# Minibinder design against a DUF938 domain-containing protein

The target is a DUF938 domain-containing protein from Alphaproteobacteria.

Target sequence: MLKRVLPERGLVLEIGSGTGRHAAHFAPLLPGITWQPSDRDPDSFPSIDAWAQEATGEAARPGVPPDNIRPPNLRPPIVLDVTEEVWPIEQEAGRTGGPTGKQQVVAVFSANMIHIAPWDCCLGLLAGAGRILTTDPGGSGVSPGNKTGKQTTTTAGVLVLYGPFKRHGRHTAPSNESFDQSLRARDPSWGVRDLDAVADGAAARGLDLAKTVAMPANNLIAVFRRRG

Starting binder sequence: DDDDDDFDFNFGYFPEYRQQFQKFQDKVQNGEFTEEDFEELQEENEEFQETFGDDGSEESQAIQALFLLLILAYLIQNQ

Computed backbone of the complex, before any changes:
Amino acid sequence: MLKRVLPERGLVLEIGSGTGRHAAHFAPLLPGITWQPSDRDPDSFPSIDAWAQEATGEAARPGVPPDNIRPPNLRPPIVLDVTEEVWPIEQEAGRTGGPTGKQQVVAVFSANMIHIAPWDCCLGLLAGAGRILTTDPGGSGVSPGNKTGKQTTTTAGVLVLYGPFKRHGRHTAPSNESFDQSLRARDPSWGVRDLDAVADGAAARGLDLAKTVAMPANNLIAVFRRRG
Amino acid sequence: DDDDDDFDFNFGYFPEYRQQFQKFQDKVQNGEFTEEDFEELQEENEEFQETFGDDGSEESQAIQALFLLLILAYLIQNQ
């Protein structure tokens, strides 16, 4: 039945995958979507690989390398520094602006990284997302996709940021203020970001804040859509 | 044996959420996750926040992560 057909193929790039827990749960949920974990620090990669193996339900076996035991749609992690002008995934796609040659980047997802890094990393994330996310084929006067319908892209891609945010220069909860203070104590360039400032930086890079979803622990999901 | 220890979230003190999340996960995987289902998911998310908040438990964090992943899946499927 058409209801059992997987979603249109695409890739989700995760930035700052940390332990790999999100990737391991998401990949089995949407087997038609490729999940690409990444982190600046490859020291996290053994944890990411271990979580990927757990997601398969397969035990480690002699003669099978642990890093090869993963859901089919979950890729091995890559090293990614968001401040670089060209990300590794862009080099795979070549010069056409396509992200992976065969797959389009339908989402960029990051939990907390923009707070646990200097502001320039937030700007780098926004700039890279603006470069790699799929565009609405009808959003440009020269877009080739609008006469073929959804053949090349279905809709504009999204940047999804999860974590605490200030709103209008103010913390939304004492726990977020405490977290901000602890981050600044570790590095004065870190801190809980103001959603208004992130949205301004995103808009300058072709990403418009489309919605927010309130989450437990005074966190937010902030969804930005790639402008045509 | 290992089959009970597989990669599922520990719903421990929150057994009512196991059936709800399994329903949503099935709908996502089958391409049947609708806007009405998303509204229901958001209502469950709001109820969870009001009832339990952030108590720091591993079970509470697992449920928060599942809300996050299901919301993300909806956003991807409906783009």

Every structure and change in binding here comes from a computational model judging predicted interfaces, with nothing measured.

## Leu64, Leu71, Phe73 and Tyr76

With leucine in place of both Gln64 and Ile71, phenylalanine in place of Ala73 and tyrosine in place of Ile76, the mutant is a far poorer predicted binder than its parent, the starting design. In the parent's third helix, Ala73 lies against target Leu29 and Leu30, and Ile76 against target Val12, Phe26, Ile33 and Ala107. Two aromatic rings may overcrowd this hydrophobic surface, but the mutant cannot be placed reliably, and no single mutation can be blamed. The parent stays.

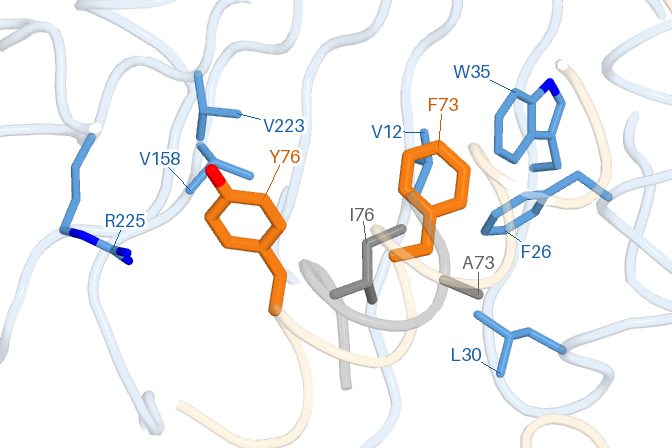
Tyrosine in place of Ile76 and phenylalanine in place of Ala73, overlaid on the parent's pose near target Val12, Phe26 and Leu30, with old side chains gray, new ones orange and target residues blue. Dashes in these pictures mark polar contacts in a single prediction; the description keeps to bonds found in a majority of the models.

## Asp65

Aspartate in place of Ala65 makes a better predicted binder. The alanine, also in the third helix, has no lasting contact with the target. Aspartate forms a salt bridge with target Arg21 and a hydrogen bond to target His22, which probably outweigh the lost contact between binder Gln77 and target Leu30. This mutant becomes the parent.

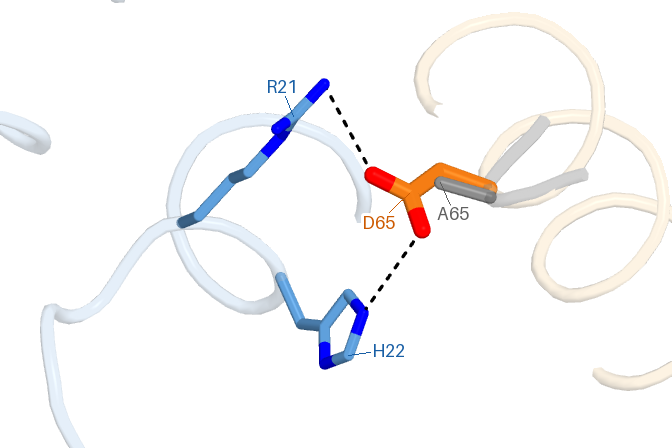
Aspartate in place of Ala65, beside target Arg21 and His22.

## Asn64 and His79

Asparagine in place of Gln64 and histidine in place of Gln79 give a poorer predicted binder, and neither is kept. Binder position 64 still rests on target Pro216. At the binder's C-terminus, Gln79 only grazes the target, whereas His79 lies against target Val158 and Arg225 and hydrogen-bonds to the latter's backbone. Binder Ala73 loses target Leu30, but the contacts do not clearly explain the decline.

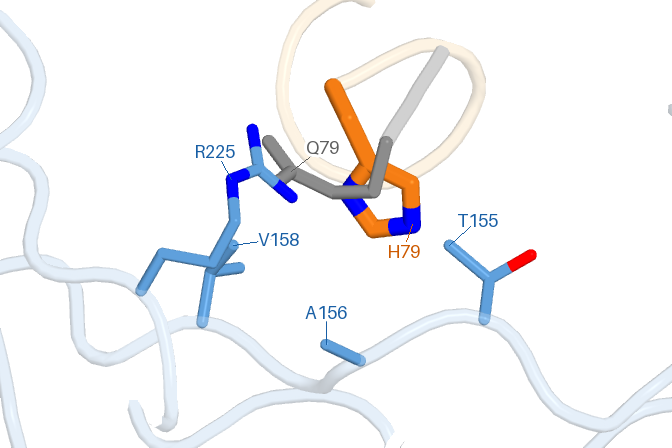
Histidine in place of Gln79, near target Thr155, Ala156, Val158 and Arg225.

## Leu48, Glu49, Gln62 and Asp79

This mutant has leucine in place of Phe48, glutamate in place of Gln49, glutamine in place of Ala62 and aspartate in place of Gln79. It is a much poorer predicted binder and is discarded. The parent's second helix meets target Pro216 through Phe48 and Gln49, while its Ala62 has no stable partner. Losing the ring or adding two negative charges could be responsible, but without a dependable model of the complex the cause remains open.

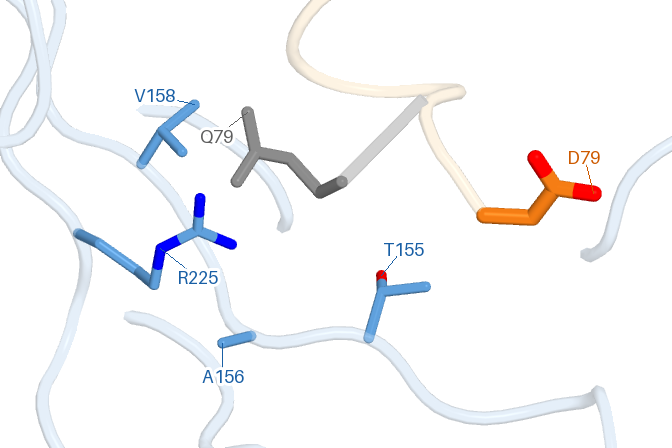
Aspartate in place of Gln79, superimposed on the parent's pose near target Thr155, Val158 and Arg225.

## Glu45, Ile64, His65 and Val67

Combining glutamate in place of Asn45, isoleucine in place of Gln64, histidine in place of Asp65 and valine in place of Phe67 yields a far poorer predicted binder, so the parent stands. In the parent, Asn45 hydrogen-bonds to the backbone of target Ala214, Gln64 meets target Pro216, and Phe67 brushes target Met215. Histidine lacks the negative charge that pairs binder Asp65 with target Arg21. That plausibly contributes, although how this mutant sits is uncertain.

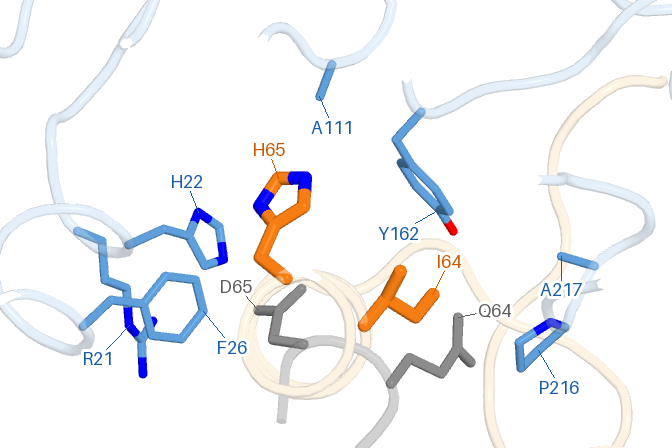
Histidine in place of Asp65 and isoleucine in place of Gln64, with target Arg21, His22 and Pro216.

## Val45 and Val76

With valine in place of both Asn45 and Ile76, the mutant is a comparable predicted binder and is not adopted. Binder Val45 trades the hydrogen bond to target Ala214 for contact with target Met215 and Pro216. Binder Val76 keeps target Ile33 and exchanges Ala107 for Val12. The new nonpolar contacts may roughly repay what is lost.

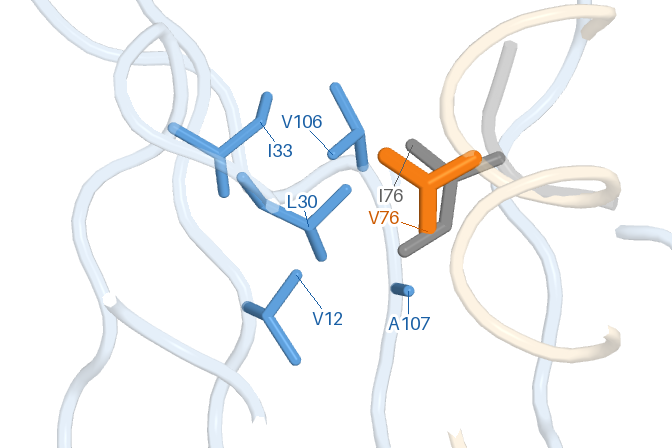
Valine in place of Ile76, among target Val12, Ile33 and Ala107.

## Gly23 and Ala72

Glycine in place of Lys23 and alanine in place of Leu72 produce a far better predicted binder, which becomes the parent. Position 23, in the binder's first helix, has no persistent target contact either way. Binder Leu72 reaches target Phe26, Trp35, Phe109 and Val160, while alanine touches only Phe26.

Other contacts shift too: binder Gln29, Leu75 and Gln77 gain target Pro31, Lys211 and Leu30 respectively, and Asp65 loses its hydrogen bond to target His22. A smaller side chain may let the third helix settle more comfortably, though the two mutations are not tested separately. A residue that touches more of the target does not necessarily fit better.

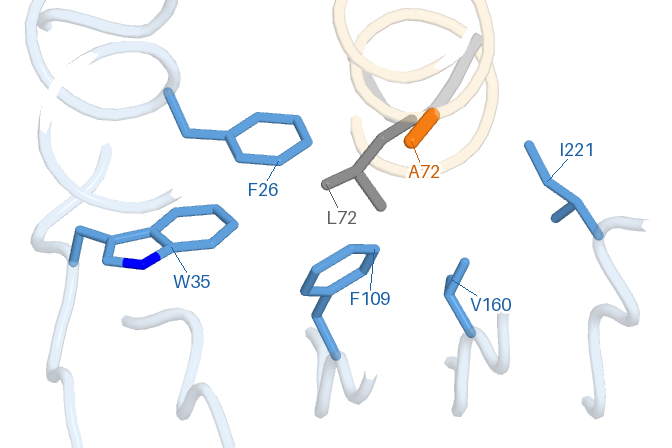
Alanine in place of Leu72, with target Phe26, Trp35, Phe109 and Val160.

## Leu44, Met66, Ile69 and Arg79

Here the binder carries leucine in place of Glu44, methionine in place of Leu66, isoleucine in place of Leu69 and arginine in place of Gln79. It is a better predicted binder, and all four mutations are carried forward.

Binder Gln79 rests on target Val158. The longer, positively charged arginine keeps that contact and adds target Val106, a salt bridge with Glu8 and a hydrogen bond to the backbone of Ala156. Binder Ile69 retains target His25 and Phe26 while swapping Leu29 for His22. Binder Met66 only skims target His25, and Leu44 has no steady partner. Arginine seems the likeliest contributor, but its effect is not isolated.

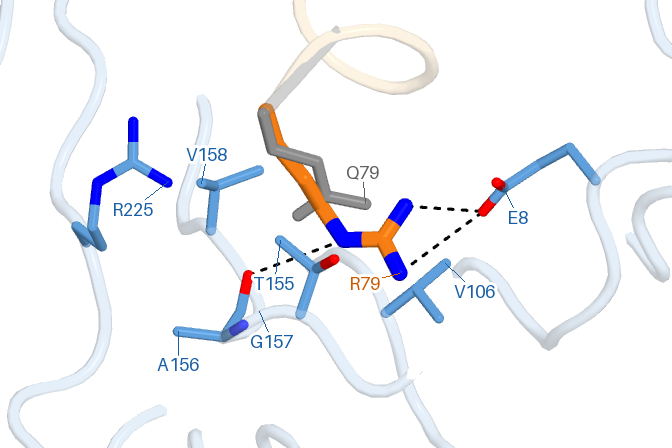
Arginine in place of Gln79, near target Glu8, Val106, Ala156 and Val158.

## Tyr9, Ser32, Tyr72 and Lys79

Tyrosine in place of both Phe9 and Ala72, serine in place of Glu32 and lysine in place of Arg79 make a much poorer predicted binder, and the parent is retained. In the binder's loops, Tyr9 keeps target Arg21 and His25, and position 32 remains unengaged. Binder Tyr72 extends to target Val12, Trp35, Phe109 and Val160, while Leu75 loses target Ile221, as if the ring were displacing the helix. Binder Lys79 preserves the charge but loses arginine's salt bridge and hydrogen bond. Either change could contribute.

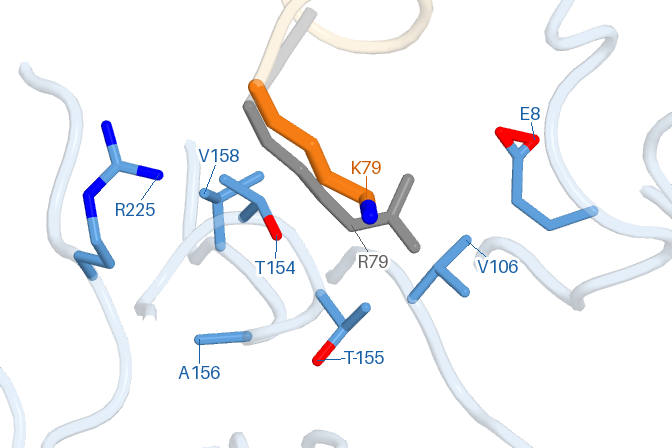
Lysine in place of Arg79, near target Glu8, Val106 and Val158.

## Val7, Leu71, Met75 and Ser79

The mutant with valine in place of Phe7, leucine in place of Ile71, methionine in place of Leu75 and serine in place of Arg79 is a poorer predicted binder and is set aside. Binder Val7 gives up the ring's contacts with target Ala24, His25, Trp51, Glu54 and Ala55. Binder positions 71 and 75 keep their partners, with methionine adding target Val213. Serine, short and neutral, loses the salt bridge to target Glu8, which may account for part of the decline.

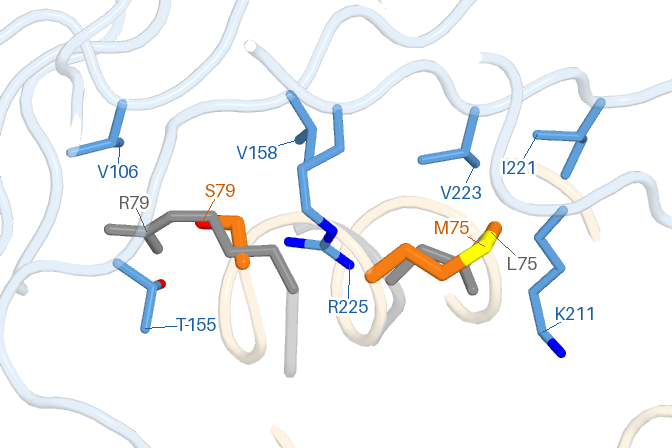
Serine in place of Arg79 and methionine in place of Leu75, with target Thr155, Val158, Lys211 and Val223.

## Pro7 and Asp56

Proline in place of Phe7 and aspartate in place of Gly56 leave predicted binding about the same, so the parent remains. Proline keeps only a faint contact with target Glu54, and binder loop position 56 has no stable contact before or after. Unless the aspartate compensates, Phe7 appears dispensable, which suggests that the previous mutant suffers mainly from its other mutations.

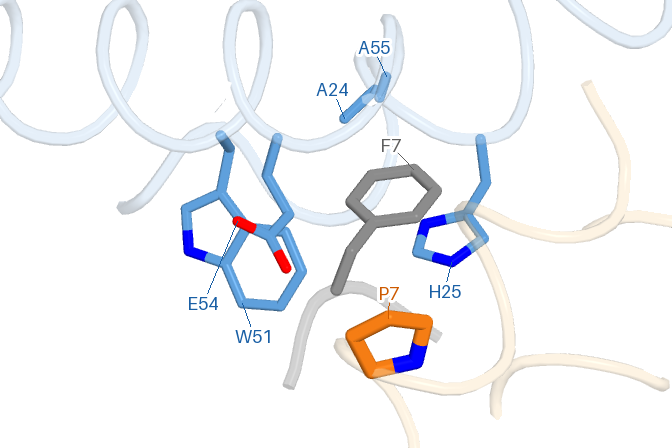
Proline in place of Phe7, with target His25, Trp51 and Glu54.

## Met68

Methionine in place of Leu68 gives a similar predicted binder and is not kept. Both side chains lie against target His22, Phe109 and Tyr162, and methionine exchanges target Ile221 for Phe26. This largely aromatic site seems to accept either medium-sized hydrophobic residue.

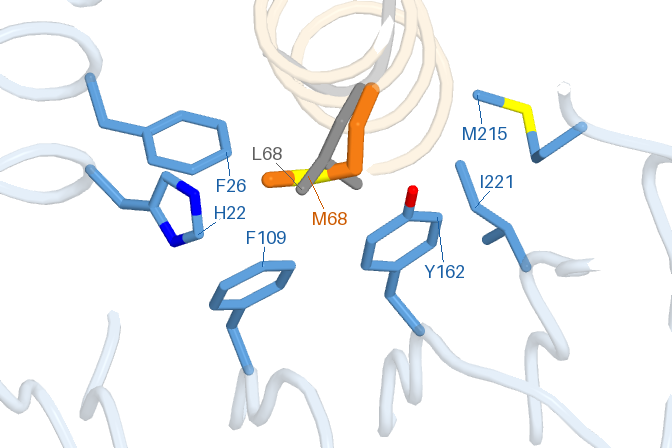
Methionine in place of Leu68, among target His22, Phe26, Phe109 and Tyr162.

## Met28 and Ser49

With methionine in place of Val28 and serine in place of Gln49, the mutant is neither a clearly better nor a clearly poorer predicted binder, and the parent stays. Position 28, in the binder's first helix, still meets target Leu29. The shorter serine loses the hydrogen bond to target Ala214 and scarcely reaches Met215 and Pro216, suggesting that those contacts are not essential.

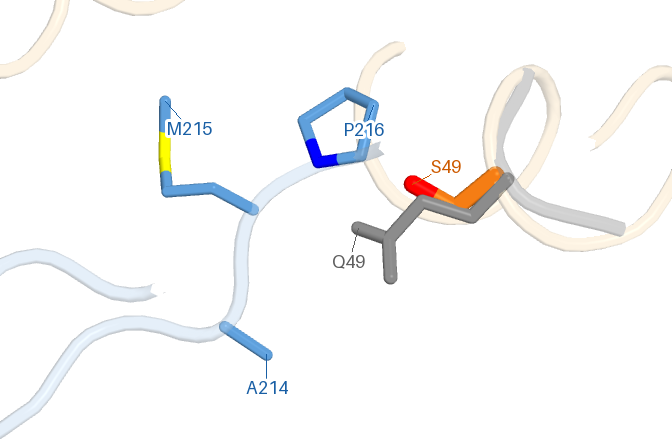
Serine in place of Gln49, beside target Ala214, Met215 and Pro216.

## Lys30 and Ile72

Putting lysine in place of Asn30 and isoleucine in place of Ala72 results in a poorer predicted binder, which is dropped. Binder position 30 makes no lasting contact in either form. Isoleucine adds target Phe109, Val160 and Ile221, but binder Leu68 loses Phe109 and Leu75 loses Ile221. Extra bulk at 72 again appears to gain contacts at its neighbours' expense.

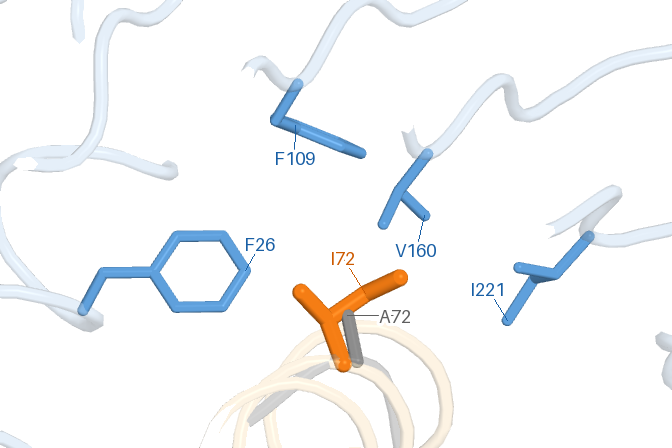
Isoleucine in place of Ala72, with target Phe26, Phe109, Val160 and Ile221.

## Ser45 and Met68

Serine in place of Asn45, together with methionine in place of Leu68, makes a roughly equivalent predicted binder, and neither is adopted. Methionine repeats its exchange of target Ile221 for Phe26. Serine touches target Pro216, while binder positions 45 and 49 both lose their hydrogen bonds to target Ala214. Those bonds again seem to matter little.

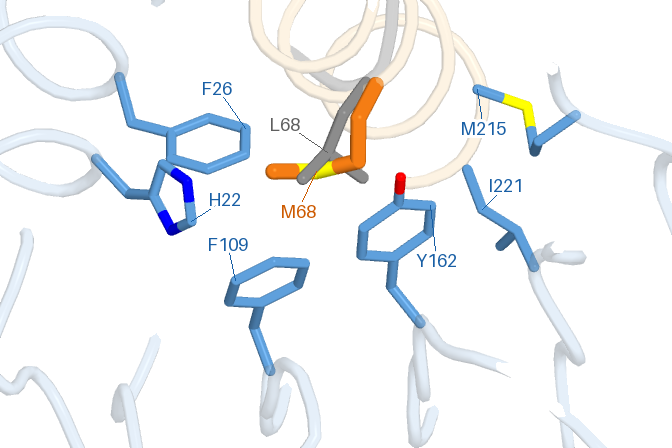
Methionine in place of Leu68, with target Phe26, Phe109, Tyr162 and Ile221.

## Glu64

Glutamate in place of Gln64 leaves predicted binding essentially unchanged, and the parent is kept. The two similarly shaped side chains both rest on target Pro216, and the added charge finds no partner.

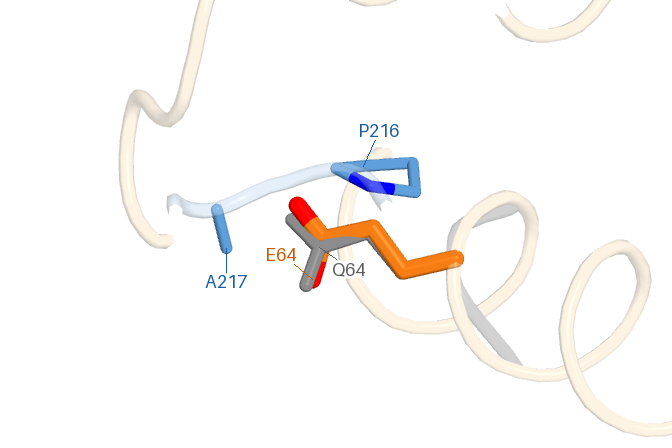
Glutamate in place of Gln64, beside target Pro216 and Ala217.

## The final design

The best design is the last parent, a far better predicted binder than the start, with a confidently modelled interface. Its new residues are Gly23, Leu44, Asp65, Met66, Ile69, Ala72 and Arg79.

Final binder sequence: DDDDDDFDFNFGYFPEYRQQFQGFQDKVQNGEFTEEDFEELQELNEEFQETFGDDGSEESQAIQDMFLILIAAYLIQNR

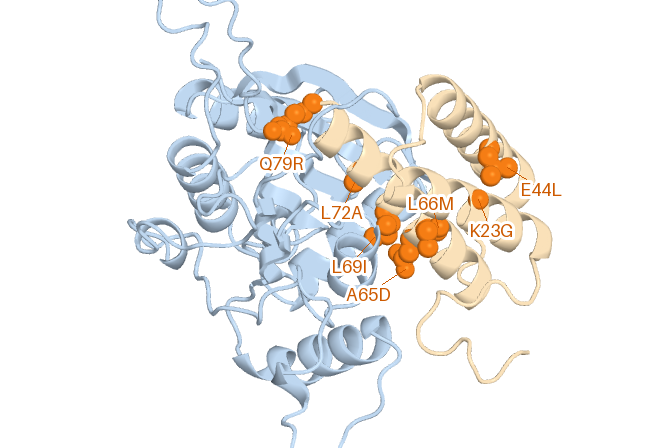
The whole final complex, with the target pale blue, the binder pale orange and side chains that differ from the start as orange spheres.

## What this target wants from a binder

The predictions favor a hydrophobic face on the binder's third helix, where Leu68, Ile69, Ile71, Leu75 and Ile76 cover a target surface that includes Phe26, Ala107, Phe109, Tyr162 and Ile221. Methionine is tolerated at 68, and apparently valine at 76. At the centre of this face, the best designs have a small alanine at 72, although every mutation there comes with others.

Charged pairs flank this face. The predictions favor binder Asp65 opposite target Arg21, the only gain traced to a single mutation, and probably binder Arg79 opposite target Glu8. Binder positions 7, 28, 45 and 49 appear more forgiving.

The predictions argue against bulk at 72, against giving up Asp65 or Arg79 and, more tentatively, against aromatic rings at 73 and 76 together.